# A minibinder at the surface of a Bacteroidota protein

The target is an endonuclease/exonuclease/phosphatase domain-containing protein from Bacteroidota, possibly a single domain of a longer chain. Its site consists mostly of loops, with a short helical stretch, and a 65-residue minibinder meets it with strands and loops.

Target sequence: MKSIFAFLSLFFCLNLLSAQEVSLMTYNIRMATESDGADAWSKRKEYLTSQVLFYAPDVMGVQEALPEQMDYLGKHLTGYKHVGVGREGKNKGEFSAIFYNADRLKVLEDDTFWLSETPEKISTGWDAALPRICTYALFKDKKSGEKFYVFNTHFDHVGIEARKNASALILAKIKELNPKNLPAFVSGDLNLEPDSAPIAVLKTELDDTYELAPNGAFGPKGTFNGFKFTEPVTRRIDYIFQVKSNTSKVLKHAILSDSKDLHYPSDHLPVYVLIALKP

Starting binder: MIEFDVVVRGKTYHVEVPEDDRQGPRADIRKDGVLIAARRDNDNVVRVYIRVGDEIETFRIPIKN

Predicted starting complex, target first:
């Protein structure tokens, strides 16, 4: 009797000590337009979804998804659900949506805010050319009970002050929402290279996961390929950050340069990170 | 160089877009509360953004190859 009880207790304790690994992806999928010609969404959507399903990230932040692309992903990314609204409200304009493995993860909280002076309403911030949004979710792992935030965004490509102030706004929002200091990640197309001032602002509170992989980041140095298959990919403007913490660790980081028939699935390469979550 | 004119509230603005302008910020003109930005969107189209206050228009100009 005592030996059986002690054996069962040990087995239960070993399961409680297991690290939970979560995979995150950020992917600017390039808005659907037939003017992209041989790289139009109609030509690349099947390969892009096949790539995503192969890597099977637990969470994927997308950018530039139009409503038709959101519908396609919702239908074809089997086992995934999403949160987010379009930047023009509801199902209008580009999404910075968060897709997640609904078999593994439950959404506890989600919202979308505008990167502007008035984050609660549809608006265009500072010197931006377009409305920009950040979508976030608080996830719970259904098996481990571990909780973490993901924030997904797409910074304005025109407004210099807009990108700077958006960085500060996201940091302030994380502080407001996450007083318990749960693991939190920021993903997206920031339209900024690593040595820019707004990235330095983010790095006051966040770590760039590109810098944290113990064996180095895998793949090309950049993320923006512009559909130029014959050119090196050297400009890194897509990121996954994590909140500075000694409880979670980056295990792997990759910029995925998969191609089919000499075409990329998007004009950006996805970023993939494997994270060990620790309570 | 890809060049064109844009008319905003009766004023004409001359816009120049480099052949490879996928590299950074594209705020071409900021004057009198008018923002006009343009970029080469792909091999076939220049995309133009016009902001006046809270009103934004986006349109496309075909590129002759």
């Amino acid at each position: 009797m005592k030996s059986i009880f002690a054996f069962l207790s040990l087995f239960f304790c070993l399961n409680l000590l297991s690290a939970q690994e979560v995979s995150l992806m950020t992917y600017n999928i390039r808005m659907a337009t037939e003017s992209d010609g041989a790289d139009a969404w109609s030509k690349r959507k099947e390969y892009l979804t096949s790539q995503v399903l192969f890597y099977a990230p637990d969470v994927m932040g997308v950018q530039e998804a139009l409503p038709e692309q959101m519908d396609y992903l919702g239908k074809h990314l089997t086992g995934y659900k999403h949160v987010g609204v379009g930047r023009e409200g509801k199902n209008k304009g580009e999404f910075s949506a968060i897709f997640y493995n609904a078999d593994r993860l439950k959404v506890l909280e989600d919202d979308t805010f505008w990167l502007s002076e008035t984050p609660e309403k549809i608006s265009t911030g500072w010197d931006a050319a377009l409305p920009r949004i950040c979508t976030y979710a608080l996830f719970k792992d259904k098996k481990s009970g571990e909780k973490f935030y993901v924030f997904n965004t797409h910074f304005d490509h025109v407004g210099i002050e807009a990108r700077k102030n958006a960085s500060a706004l996201i940091l302030a929002k994380i502080k407001e929402l996450n007083p318990k200091n749960l693991p939190a990640f920021v993903s997206g197309d920031l339209n900024l290279e690593p040595d820019s001032a707004p990235i330095a602002v983010l790095k006051t509170e966040l770590d760039d996961t590109y810098e944290l992989a113990p064996n180095g980041a895998f793949g090309p140095k950049g993320t923006f390929n512009g559909f130029k298959f014959t050119e090196p990919v050297t400009r890194r403007i897509d990121y996954i950050f994590q909140v500075k913490s000694n409880t979670s660790k980056v295990l792997k980081h990759a910029i995925l340069s998969d191609s089919k028939d000499l075409h990329y699935p998007s004009d950006h390469l996805p970023v993939y990170v494997l994270i060990a979550l620790k309570p | 160089m890809i060049e064109f004119d844009v008319v905003v509230r009766g004023k004409t603005y001359h816009v120049e877009v480099p052949e490879d302008d996928r590299q950074g910020p594209r705020a071409d003109i900021r004057k009198d509360g008018v923002l006009i930005a343009a970029r080469r969107d792909n091999d076939n189209v220049v995309r133009v953004y016009i902001r006046v206050g809270d009103e934004i228009e986006t349109f496309r100009i075909p590129i002759k190859n």

All structures and outcomes here come from computation, and none reflects a measured affinity. Each variant is built on and compared with the template, meaning the best design so far.

## Polar contacts with the target's loops

Q: Binder R26, in a loop, grazes target H157 and V158. Binder R51, on strand 5, rests on target T124 and hydrogen-bonds to the backbone of T124, W126 and A128. Is binding predicted to improve with R26F and R51Y together?

A: No, it is predicted to worsen, and the variant has no reliable pose. Tyrosine probably cannot reproduce arginine's backbone bonds, but this pairing cannot fix the blame on either replacement.

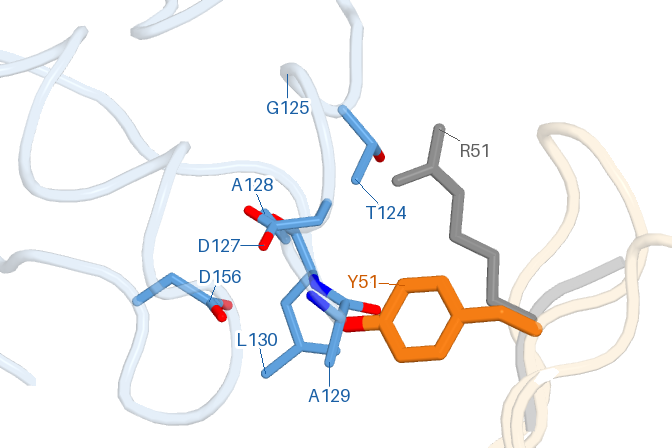
R51Y overlaid on the template's pose near target T124, A128 and A129, with the old side chain gray, the new one orange and target residues blue. Throughout, dashed lines are the polar contacts of just the one model drawn; the discussion ignores those that don't recur across predictions.

Q: Binder D43, in a loop, forms a salt bridge with target K228. Does D43Y strengthen or weaken the modelled complex?

A: It weakens it, leaving the binder's placement uncertain. The lost charge or the added bulk may be responsible.

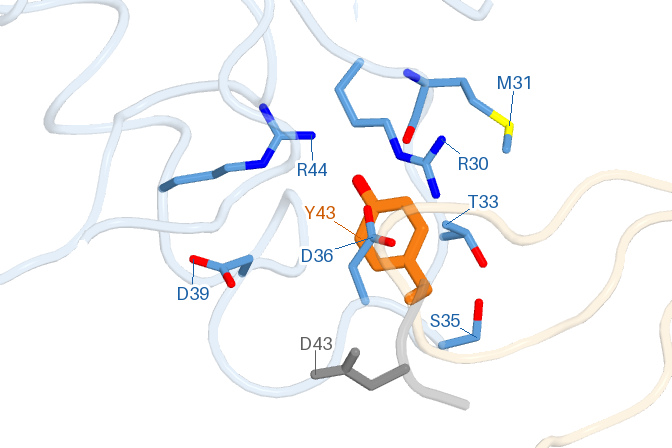
D43Y overlaid on the template's pose near target S35, D36 and D39.

Q: The binder's R30, on strand 3, hydrogen-bonds to the backbone of target D127. Is the R30H variant a weaker or stronger partner for the target?

A: Weaker, the prediction suggests. No dependable pose emerges, but histidine is plausibly too short to reach that backbone.

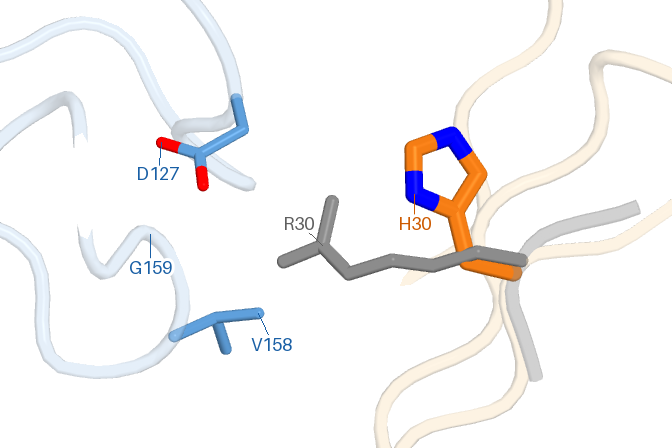
Binder R30H overlaid on the template's pose near target D127, V158 and G159.

## Around the target's short helix

Q: Binder D41, on strand 4, meets the target's R30 through a salt bridge and a backbone hydrogen bond. Does the binder bind better with D41E?

A: No, predicted binding is worse, with no trustworthy placement. Since the charge is unchanged, glutamate's extra length probably fits poorly here.

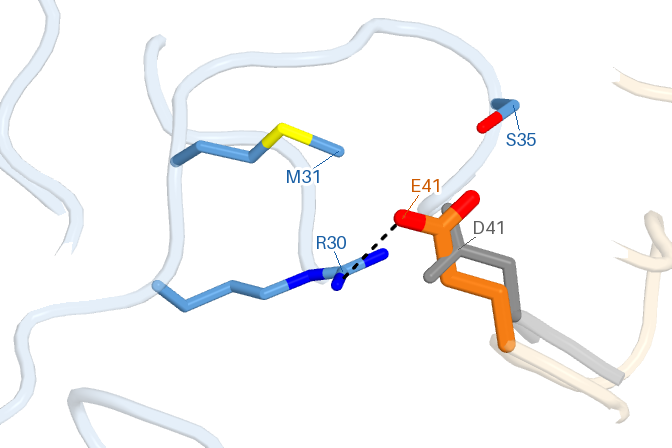
D41E beside target R30, M31 and S35.

Q: Binder R60, on strand 6, hydrogen-bonds to target T33. Does R60E strengthen or weaken the complex?

A: It greatly strengthens the predicted complex, and this variant becomes the template. E60 still bonds to target T33, while binder D41 loses its backbone bond to target R30 and binder R47 comes close to that same positive residue. These contacts do not explain the gain. A shorter, acidic side chain may simply suit this arginine-rich binder face.

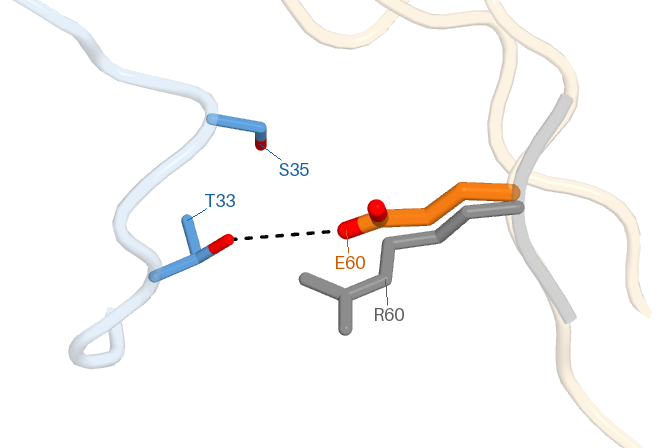
R60E beside target T33 and S35.

Q: Binder R47, on strand 5, lies against target M31, near the like charge of target R30. Is the R47L variant a weaker or stronger partner?

A: Weaker, by prediction. Leucine scarcely reaches target M31. Although it removes a possible repulsion, a purely hydrophobic side chain may be ill suited to these charged surroundings.

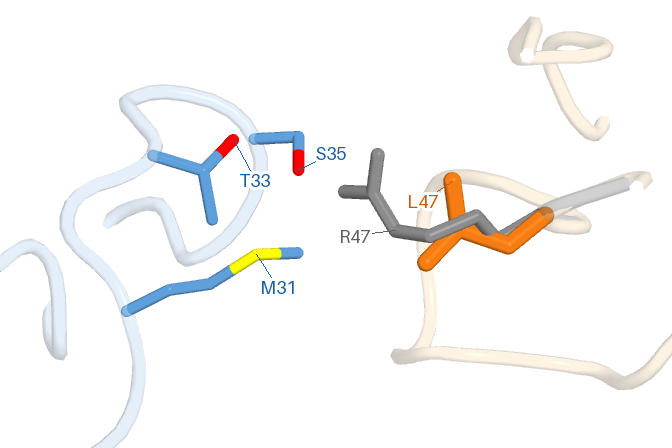
R47L beside target M31, T33 and S35.

Q: Binder N42, on strand 4, hydrogen-bonds to target S35 and D36, and to the backbone of S35. Does N42H make for better binding?

A: No, predicted binding is far worse, and the pose is unresolved. Asparagine's compact amide both donates and accepts hydrogen bonds, in a geometry that the larger ring probably cannot match.

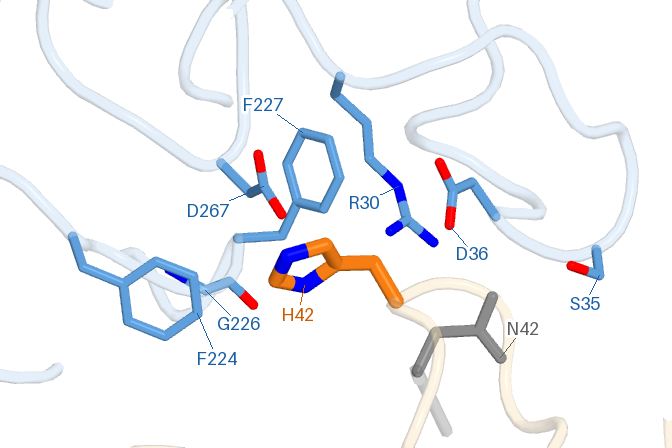
N42H overlaid on the template's pose near target R30, S35 and D36.

## The surface around target L130

Q: Binder I56, on strand 6, sits against target T124, L130 and P131. Does I56F strengthen or weaken the complex?

A: It strengthens the modelled complex and joins R60E in the template. F56 keeps target L130 and P131 and trades T124 for E88. Elsewhere, binder R22 gains a hydrogen bond to the target's G226 backbone, and binder E60 to target S35. The broad ring likely covers the leucine and proline surface more fully.

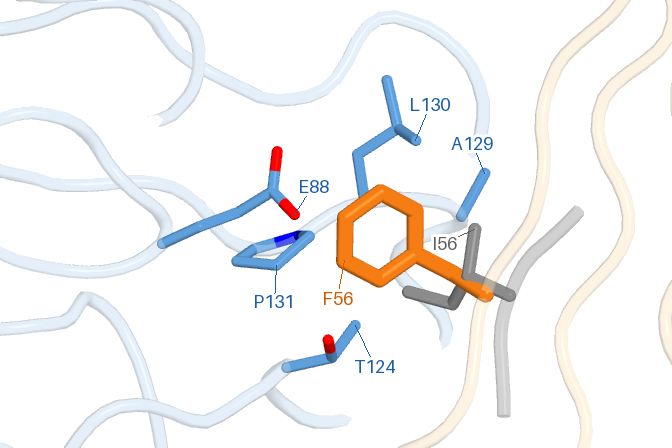
I56F among target E88, T124, L130 and P131.

Q: Binder Y49, on strand 5, leans on target L130 and H157. Is the Y49D variant a weaker or stronger partner?

A: Apparently neither, as computed, so the template stays. D49 still touches target L130 and now hydrogen-bonds to H157. Binder Q23 leaves target F224, while binder R22 and R39 lose their close approaches to like charges. The polar gains may offset the lost packing.

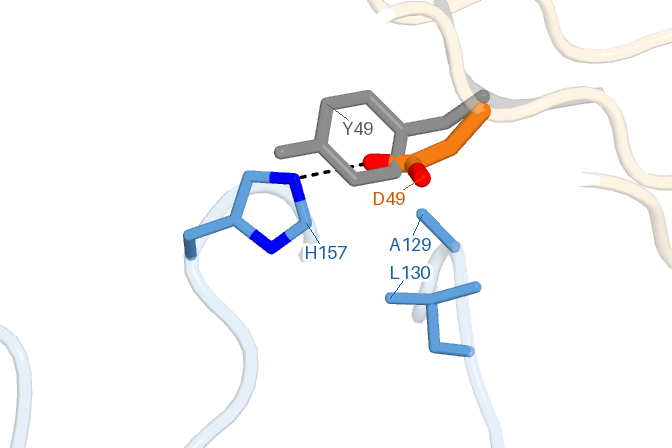
Y49D beside target A129, L130 and H157.

Q: The template still has Y49 against target L130 and H157. Does the binder bind better with Y49R?

A: No, it is predicted to bind far worse. It adopts a different pose, where R49 forms a salt bridge with target D110 and hydrogen-bonds to its backbone. A long, positive side chain presumably suits the original site poorly, and a new salt bridge elsewhere need not signal progress.

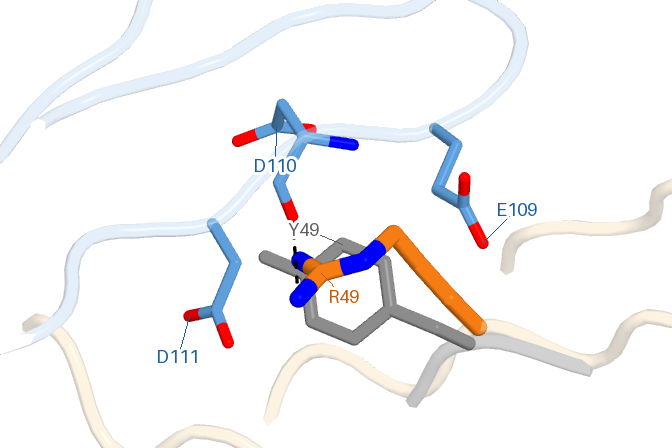
Y49R near target E109, D110 and D111, with the template overlaid on the variant's pose.

## The binder's loop and neighboring strands

Q: Binder Q23, in a loop, rests on target F224. Does Q23F strengthen or weaken the complex?

A: It does neither in the prediction and is not kept. F23 contacts target F224 and R235, with a backbone hydrogen bond to the latter, and binder D43 regains its salt bridge with target K228. The contacts leave the lack of benefit unexplained.

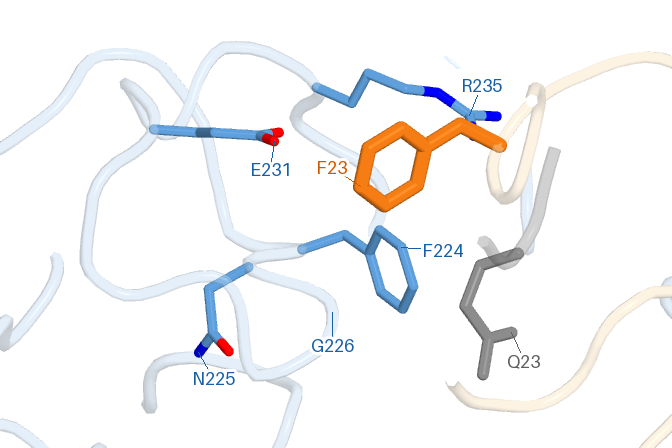
Q23F near target F224, G226 and R235, with the template overlaid on the variant's pose.

Q: Binder R26 now hydrogen-bonds to the target's H157 backbone, touches V158 and lies near the positive R163. Binder Y49 contacts target L130 and H157. Is the variant combining R26W and Y49D a weaker or stronger partner?

A: Stronger, according to the prediction, and both replacements enter the template. W26 lies against target H157 and V158, while D49 touches L130 and hydrogen-bonds to H157. Binder R22 no longer has a like-charge approach to target K228, and binder R47 exchanges its positive neighbor, target R30, for R87.

Because Y49D alone makes little difference, the gain probably comes from R26W, by itself or in cooperation with D49. Tryptophan offers a broad surface and removes a likely repulsion. This also casts suspicion on R51Y in the earlier pairing with R26F.

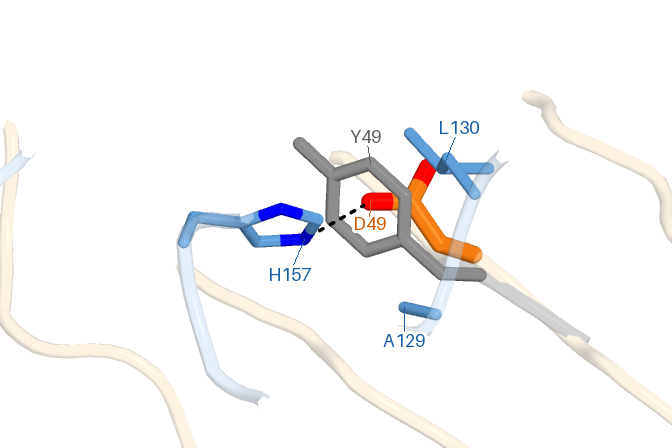
The Y49D replacement of this pair beside target A129, L130 and H157.

Q: Binder R47 still lies on target M31, now near target R87. Does the binder bind better with R47Q?

A: No, predicted binding is about the same, and R47 stays. Glutamine only brushes target M31, as leucine does, so reduced contact there seems insufficient to explain the R47L result. Polarity may matter more, although the two variants have different templates.

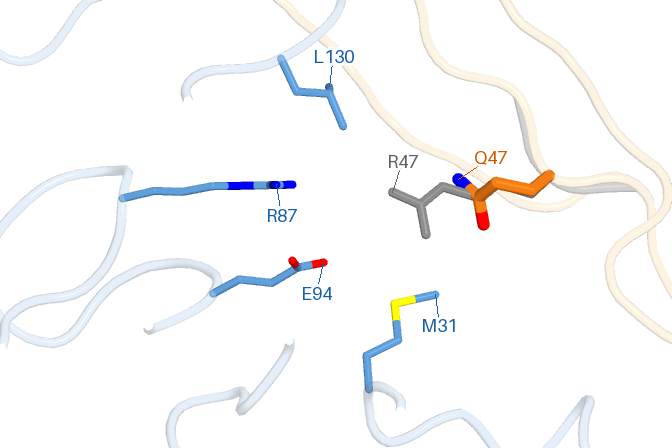
R47Q among target M31, R87, E94 and L130.

Q: Binder R22, in a loop, forms a salt bridge with target D39, bonds to the F227 backbone and rests on K228. Binder L35, on strand 4, touches target A129. Do R22Y and L35V together strengthen or weaken the complex?

A: They do neither to the modelled complex, and the template is unchanged. Y22 retains only target K228, and V35 keeps A129. Binder Q23 gains backbone hydrogen bonds with target N225 and R235, perhaps compensating for arginine's lost interactions. The separate effects of the replacements are unknown.

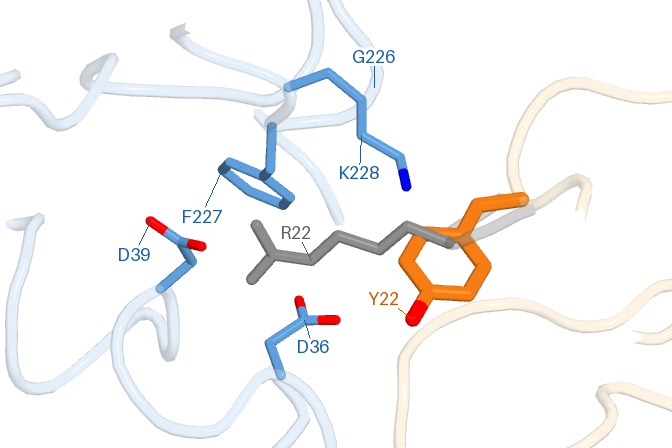
R22Y among target D39, F227 and K228.

Q: Binder D49 touches target L130 and hydrogen-bonds to H157. Is the D49E variant a weaker or stronger partner?

A: Neither, it appears from the prediction, so D49 stays. Glutamate makes the same contacts, suggesting that this position accommodates extra length more easily than binder position 41.

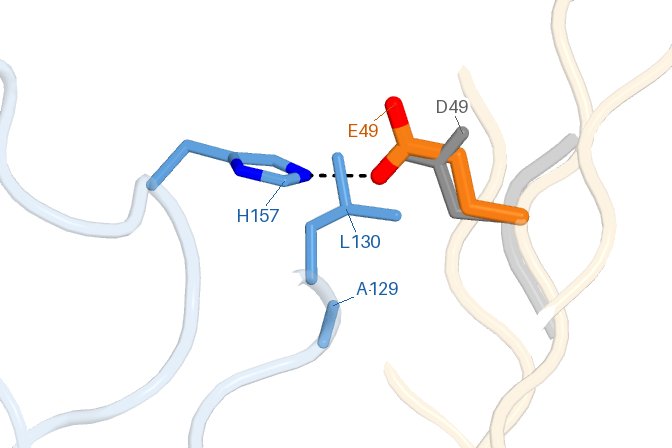
D49E beside target A129, L130 and H157.

## The whole interface

The best design carries R26W, Y49D, I56F and R60E. It is predicted to bind far better than the starting binder, and its interface is modelled with confidence.

Final binder: MIEFDVVVRGKTYHVEVPEDDRQGPWADIRKDGVLIAARRDNDNVVRVDIRVGDEFETFEIPIKN

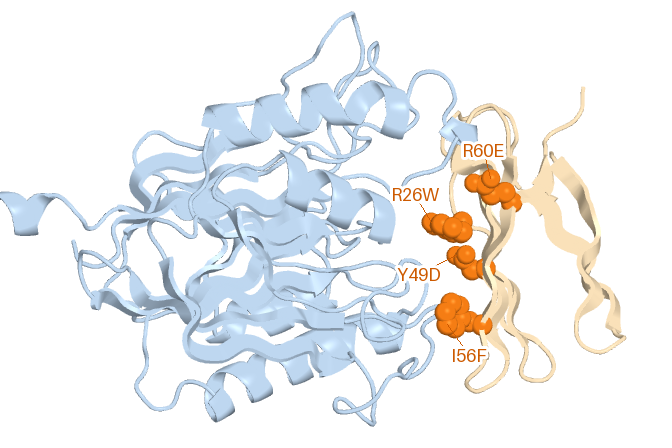
The final complex, with the target pale blue, the binder pale orange and the side chains that differ from the start as orange spheres.

The predictions favor glutamate over arginine at binder position 60, facing target T33 and S35. They also favor aromatic side chains on the target's loops: phenylalanine at 56 against L130 and P131, and probably tryptophan at 26 against H157 and V158.

Around these, they favor keeping the binder's polar anchors: N42 at target S35 and D36, D41 at target R30, the binder's own R30 at the D127 backbone, and probably R51 along the backbone from target T124 to A128. Binder position 43 prefers aspartate to tyrosine, 47 accepts arginine or glutamine, and 49 accepts tyrosine or an acidic residue. The aromatic replacements tried at 22 and 23 bring no evident advantage.

The predictions argue most strongly against histidine at binder position 42 and arginine at 49, and also against histidine at 30, a longer acid at 41 and leucine at 47.